# Reading mutations in a minibinder against a RimI-like acetylase

The target is the ribosomal protein S18 acetylase RimI-like enzyme from Micrococcales.

Target sequence: MNTVTIRSLRVEEWRTYRAVRLAALADAPDAFGGTYDAALAYPEQLWRDWCGQPSWFAFAGDEPVGMVRIARADDRDLPELISMWVAPAARGTSVAADLIGCVLTWARAGGDHGVRLHVIESNLRARALYRRMGFVENEIREQLPNGRVELEAEMIFDR

Starting binder sequence: DADLDRYFESHEQVVDKHMPSTPKVDELKRRAREEYERLRAELEAATDPRERRRIRRRMRRLIIQYFSHILEYSR

This is the structural model for those sequences.
Amino acid sequence: MNTVTIRSLRVEEWRTYRAVRLAALADAPDAFGGTYDAALAYPEQLWRDWCGQPSWFAFAGDEPVGMVRIARADDRDLPELISMWVAPAARGTSVAADLIGCVLTWARAGGDHGVRLHVIESNLRARALYRRMGFVENEIREQLPNGRVELEAEMIFDR
Amino acid sequence: DADLDRYFESHEQVVDKHMPSTPKVDELKRRAREEYERLRAELEAATDPRERRRIRRRMRRLIIQYFSHILEYSR
């Protein structure tokens, strides 16, 4: 098995970002707010802008096998972990935990007192992983932005 | 700034084209517009070039963060 490395992408690597998002949407369409067909149509500038945001990609050799990133529109809010995905071939390895670790390290270095995320209630595996990483569920539930009836649980890492 | 206004509007158009009109999407869009207008008013009131540059950076970051939250939101 190839050594897994984790790094951020440069803006000119926006095609890699897009390819990973499309792979994630093809793999787990129910887990994401957007759709594969919509993402195919997003203009290049969106992908380039998203590369400029805090994000981490796991590579097995040259092949991307996972990603995660941070969203925060308001500096007063906790940073939010989003776009978490690990390719089927890398499941059961430390890749998911390592990606989450990058987010937590980034938040601590930036002086943030925590990180929040939302995860579909039925995704028991992801919820268990986040719990093992120190996230704690609260009672807040939110509707998915993509119009699905499923709710997502809010989880907080408080340092 | 007319360039930032067009940038904001182009993101709204992508969301309108590709995302359903749901309470969550509508709320996120409304919050994005509300915060954008607040920062735009701060920009119009500011005269220091360094302060104006700082406000423009916040406005651009706000656009990217709110709309990527809607379009890329995942668990």

All structures and outcomes here are computed predictions, and none has been checked by experiment.

## 1. F67S

The starting design is the first parent. Its F67, in helix 3, makes no lasting contact with the target.

Serine here gives a large predicted gain, and this mutant becomes the parent. S67 hydrogen-bonds to target W50, while binder H11 gains a hydrogen bond to target D49. A small polar side chain probably lets the helix settle against the tryptophan, whose ring NH can donate a hydrogen bond.

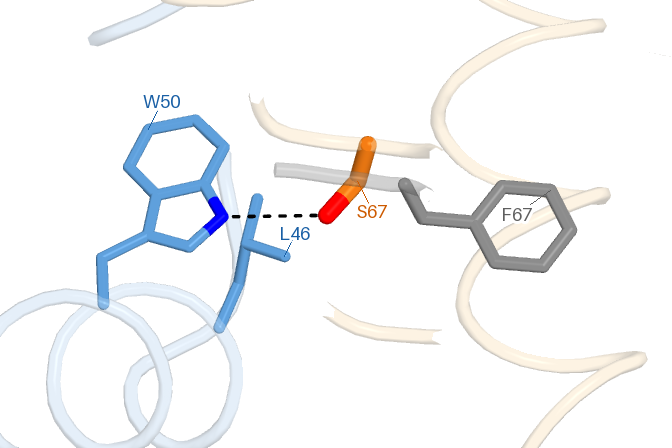
F67S beside target L46 and W50, with the old side chain in gray, the new one in orange and target residues in blue. Only one of the repeated predictions is pictured each time, with dashes for its possible hydrogen bonds; the text counts only contacts that most of the models share.

## 2. S74T

Binder S74, in the C-terminal tail, hydrogen-bonds to the backbone of target L81 and touches target I82.

The mutant ranks level with the parent and is not kept. T74 only grazes target R21, I82, S83 and H118. Since the hydrogen bond disappears without a penalty, it seems to contribute little.

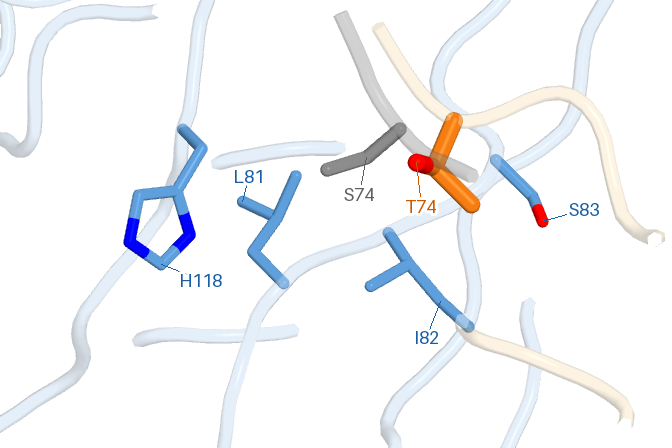
S74T with target L81, I82, S83 and H118.

## 3. R75T

The binder's last residue, R75, lies against target A31, F32 and I120.

Threonine is predicted to be harmless but no help, so the parent stays. T75 still touches target A31 and I120 and hydrogen-bonds to the A31 backbone. Arginine forms no salt bridge in this parent, which may be why its charge is dispensable.

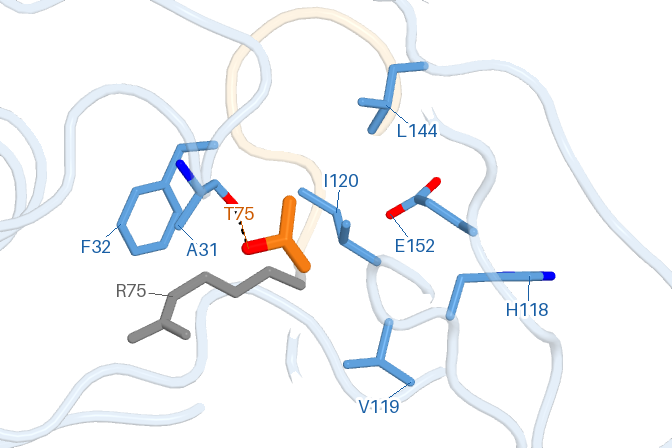
R75T among target residues including A31, F32 and I120.

## 4. S67I

Binder S67 in helix 3 is hydrogen-bonded to target W50.

Isoleucine brings a large predicted loss and is rejected. I67 contacts target L46 and W50, but the hydrogen bond is gone, and binder H11 loses touch with target L46 and D49. Both phenylalanine and isoleucine fare far worse than serine, suggesting that the site favors a small polar group. These variants cannot separate the value of small size from that of the hydroxyl.

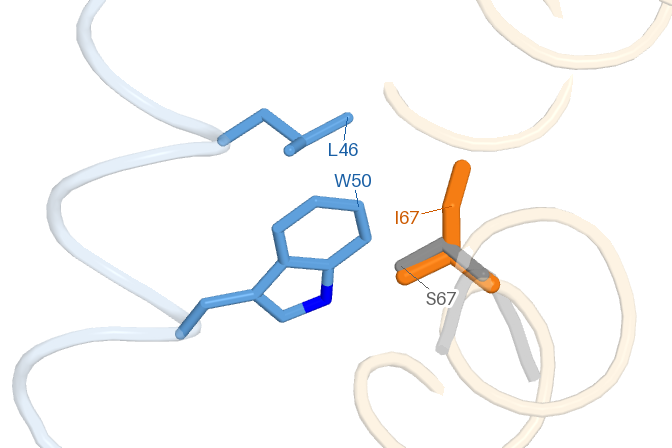
S67I next to target L46 and W50.

## 5. I64R

Binder I64, also in helix 3, rests against target D49 and Q53.

The mutation is predicted to destabilize the complex and is dropped. R64 touches target D49 without forming a salt bridge and loses Q53. Binder R58 also loses its salt bridge to target D74. Isoleucine's compact shape probably fits this surface better than a long, flexible chain: a nearby acid does not guarantee a useful ion pair.

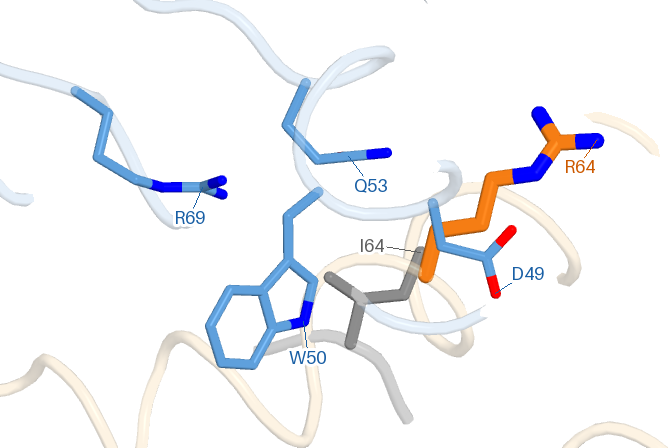
I64R with target D49, W50, Q53 and R69.

## 6. R75H

In the parent, the terminal R75 contacts target A31, F32 and I120.

With histidine the ranking is essentially unchanged, and arginine stays. H75 meets the same target residues. Its ring apparently covers this nonpolar patch about as well as the arginine chain does.

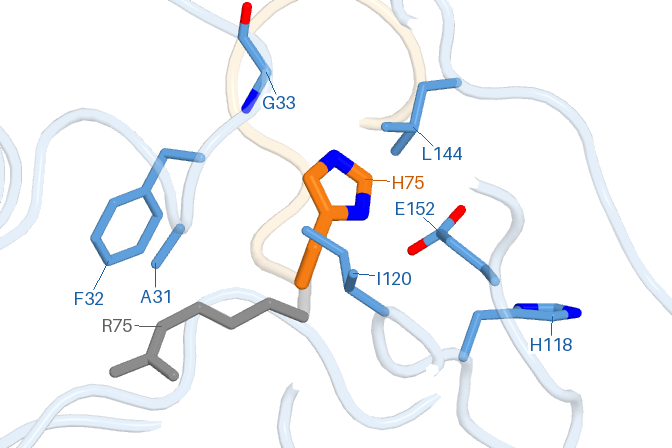
R75H near target A31, F32 and I120.

## 7. R75A

This mutation cuts binder R75, which lies along target A31, F32 and I120, down to a methyl group.

There is no real predicted gain or loss, and the parent is retained. The tail rearranges: A75 touches target L117 and Y130 and makes a backbone hydrogen bond with target H118, while binder S74 bonds to target S83 and E152. The tail seems to have several comparable resting places, with backbone bonds perhaps making up for the missing side chain.

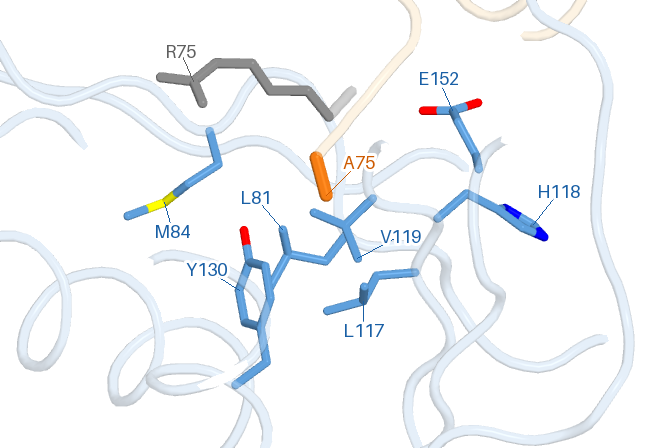
R75A with target residues including L117, H118 and Y130.

## 8. H11N

Binder H11, in helix 1, touches target L46 and D49 and hydrogen-bonds to D49.

Asparagine is predicted to be neutral and is not carried forward. N11 merely brushes target L46 and makes no bond to D49. The histidine's contacts therefore appear less important than they look.

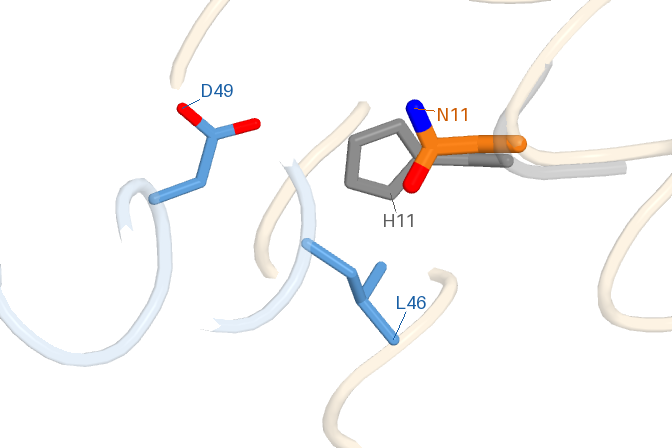
H11N beside target L46 and D49.

## 9. H11E

Glutamate now replaces binder H11, the residue touching target L46 and bonded to target D49.

This mutant ranks worse, so histidine remains. Like N11, E11 has only a faint contact with target L46. Asparagine gave up the same interactions at no cost, so the likelier cause is the negative charge introduced near target D49.

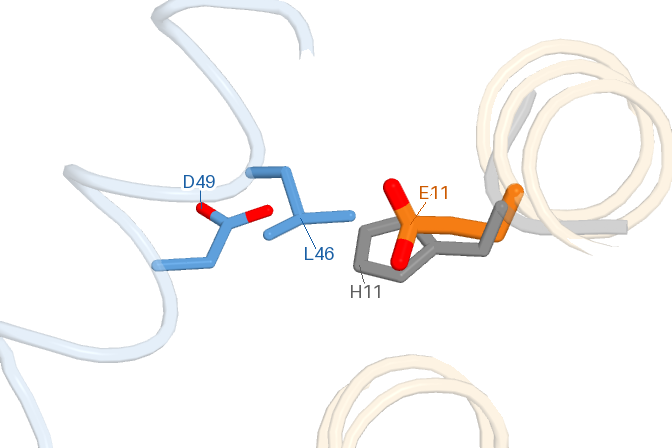
H11E with target L46 and D49.

## 10. T22S

Binder T22, in the loop between helices 1 and 2, hydrogen-bonds to the backbone of target P145 and touches target G147.

Serine is predicted to be harmful and is discarded. S22 keeps a hydroxyl yet hardly reaches target P145. Binder M19 also loses target P145, and binder K24 loses target L144. Threonine's methyl group may hold the hydroxyl and the surrounding loop in a suitable orientation.

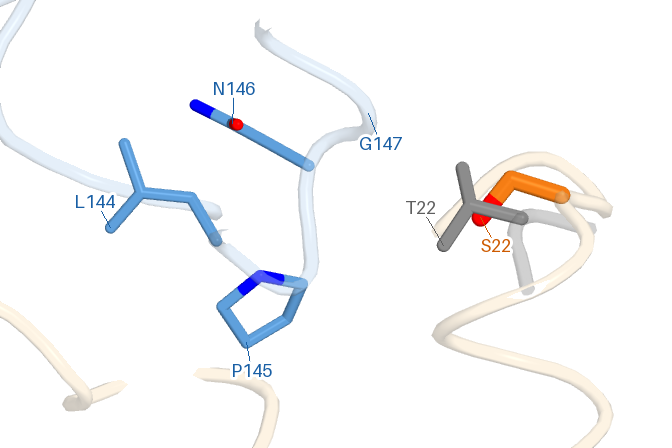
T22S by the target loop of L144, P145, N146 and G147.

## 11. I64P

Proline replaces binder I64, the helix 3 residue lying against target D49 and Q53.

The result is a predicted loss, and the parent stands. P64 touches target D49 and its backbone hydrogen-bonds to target W50, but the Q53 contact is missing. Proline lacks the backbone NH that a helix needs and may distort helix 3. Arginine also lost target Q53, so isoleucine's reach across both D49 and Q53 plausibly matters.

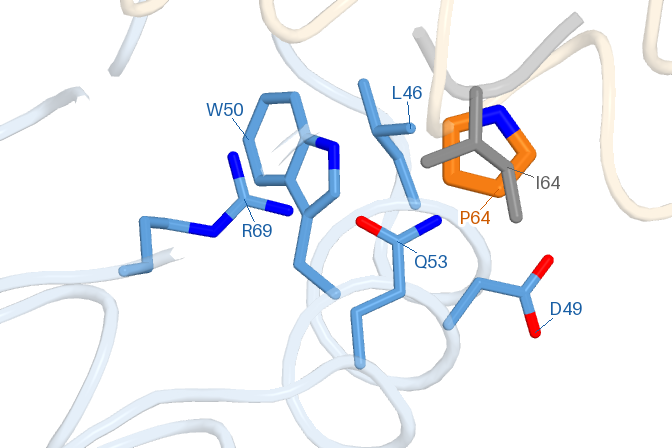
I64P with target L46, D49, W50, Q53 and R69.

## 12. R61S

Binder R61, in helix 3, forms a salt bridge with target D75 and both touches target A73 and hydrogen-bonds to its backbone.

The mutant ranks below the parent and is set aside. S61 makes only slight contact with target Q53, and binder R58 switches its salt bridge from target D74 to D75. Serine is probably too short to engage this acidic loop, and the switch by R58 does not seem to compensate.

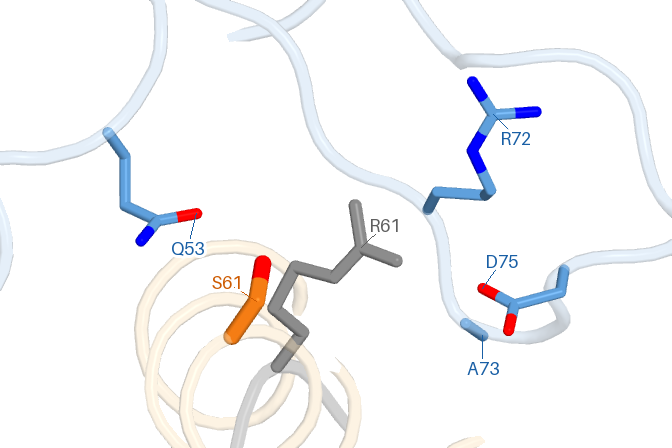
R61S near target Q53, R72, A73 and D75.

## 13. V25M

Binder V25, in helix 2, sits against target P145.

Methionine leaves the prediction about where it was, so valine stays. M25 touches the same proline, and either nonpolar side chain seems adequate. Farther away, binder H11 loses target L46 and D49 while binder Y7 gains target Q45 and L46, a rearrangement that the local contacts do not explain.

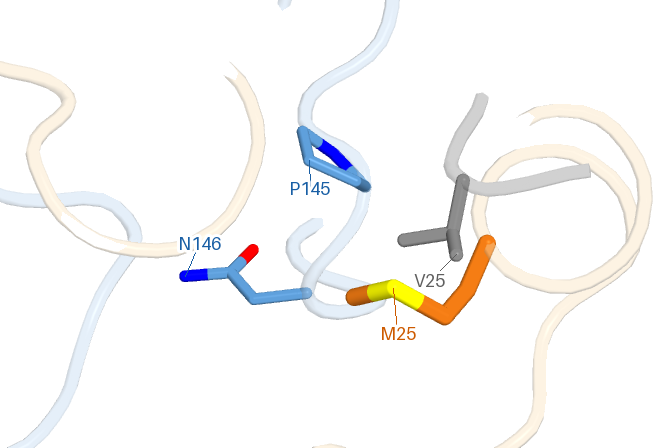
V25M next to target P145 and N146.

## 14. Y73G

Binder Y73, in the tail, lays its side chain against target L144 and P145.

Glycine is predicted to be harmless, though it offers no advantage and is not adopted. G73 instead makes a backbone hydrogen bond with target S83. Either the ring contributes little, or the more flexible backbone recovers what is lost with it.

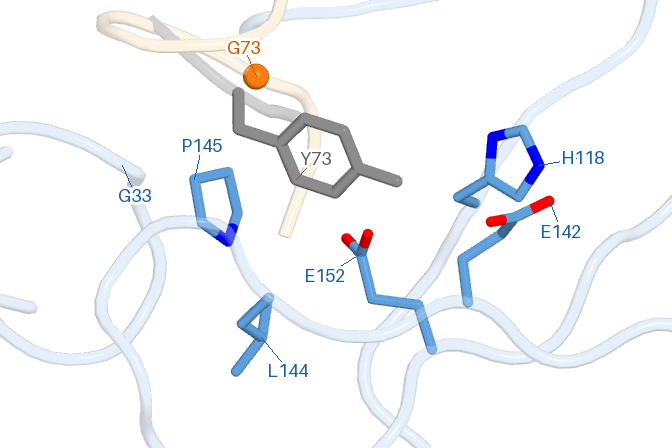
Y73G among target residues including H118, L144 and P145.

## 15. P23A

Binder P23, at the start of helix 2, only skims target Q143.

The mutant and parent rank about equally, and proline is kept. A23 has no persistent contact with the target. This position probably lies too far toward the edge of the interface for the exchange to matter.

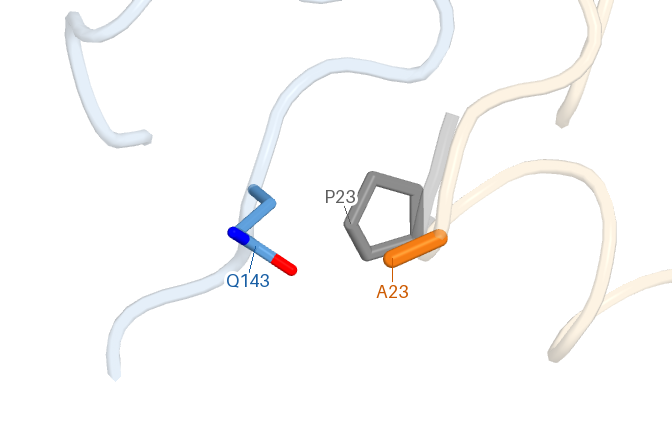
P23A near target Q143.

## 16. L71A

Binder L71, at the end of helix 3, nestles against the aromatic target residues Y42 and W50.

Alanine makes no appreciable predicted difference, and the parent continues. A71 still touches both rings, and its backbone hydrogen-bonds to target R21 and G34. The smaller side chain may allow a closer approach, trading some nonpolar surface for polar contacts.

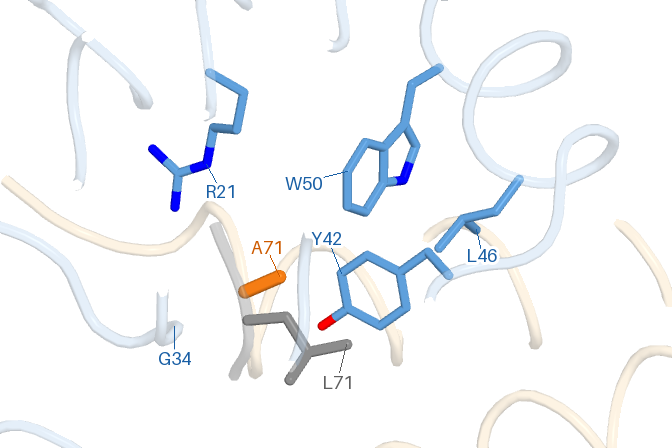
L71A with target R21, G34, Y42, L46 and W50.

## 17. S68E

Binder S68, in helix 3, hydrogen-bonds to target W50 and R69.

Glutamate is predicted to stabilize the complex, and this mutant becomes the parent. E68 forms a salt bridge with target R69 and lies against target W50 and I82. The binder also repositions: its Y7 gains target P43, Q45 and L46, while its H11 leaves target L46 and D49.

Glutamate probably suits the site because its carboxylate pairs with arginine while its methylene groups cover the nonpolar neighbors. Some of the benefit may come from the new placement of the binder.

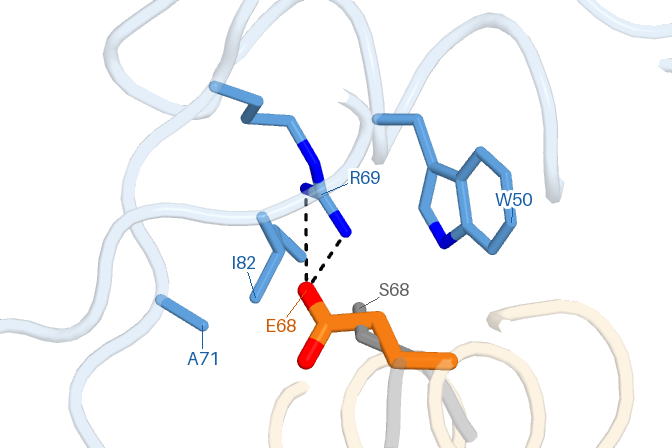
S68E with target W50, R69, A71 and I82.

## 18. R75T

In the parent carrying E68, binder R75 has different partners. It hydrogen-bonds to the backbones of target L81 and H118, touches target I82 and M84, and bonds through its own backbone to target N123.

Threonine again produces no clear predicted change and is not kept. T75 has only glancing contact with target M84 and N123. Losing such elaborate interactions without penalty suggests that this terminal side chain carries little of the interface.

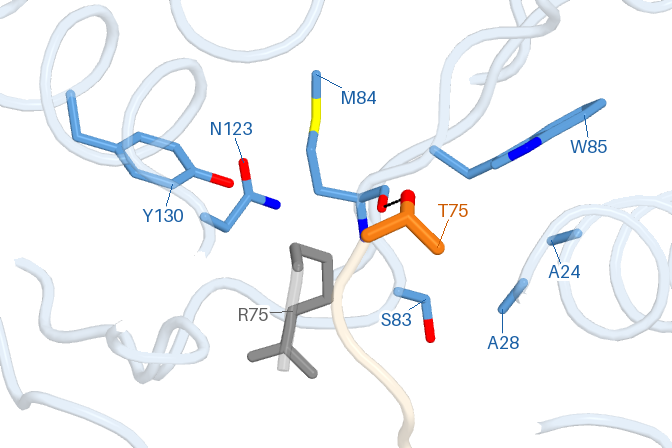
R75T among target residues including S83, M84 and N123.

## What the predictions favor against this target

The best design overall is F67S+S68E. It shows a large predicted gain over the start, and its interface is modelled with confidence.

Final binder sequence: DADLDRYFESHEQVVDKHMPSTPKVDELKRRAREEYERLRAELEAATDPRERRRIRRRMRRLIIQYSEHILEYSR

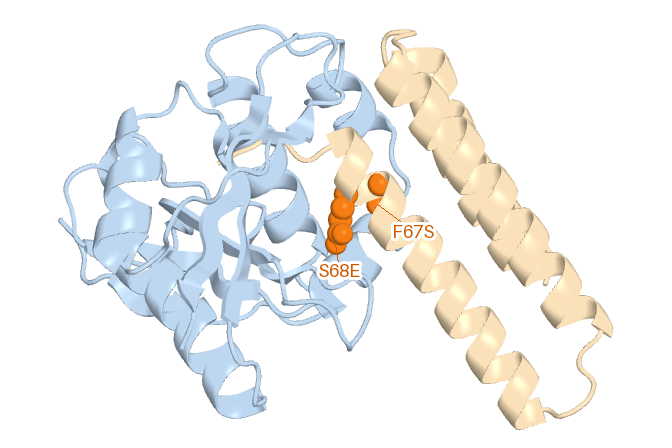
The final complex, with the target in pale blue, the binder in pale orange and the side chains changed by F67S+S68E as orange spheres.

The predictions place the heart of the interface where binder helix 3 meets target D49, W50, Q53 and R69. They favor a small polar side chain at binder position 67, able to hydrogen-bond to target W50, and glutamate at 68 to pair with target R69. At binder position 64, isoleucine spanning target D49 and Q53 does better than arginine or proline.

Binder R61 and T22 are also preferred over serine, apparently for their hold on the target loops around D75 and P145. That evidence predates S68E, and neither is among the final model's steady contacts. Conversely, binder Y7, V14, H18, R60 and E72 contact the target in the final model but were never mutated, so their importance is untested.

The predictions are tolerant of the substitutions tried at binder positions 23, 25, 71 and 73 to 75, even where the contacts look extensive. They argue against bulky nonpolar residues at 67, a negative charge at 11 near target D49, arginine or proline at 64, and shortening 22 or 61 to serine.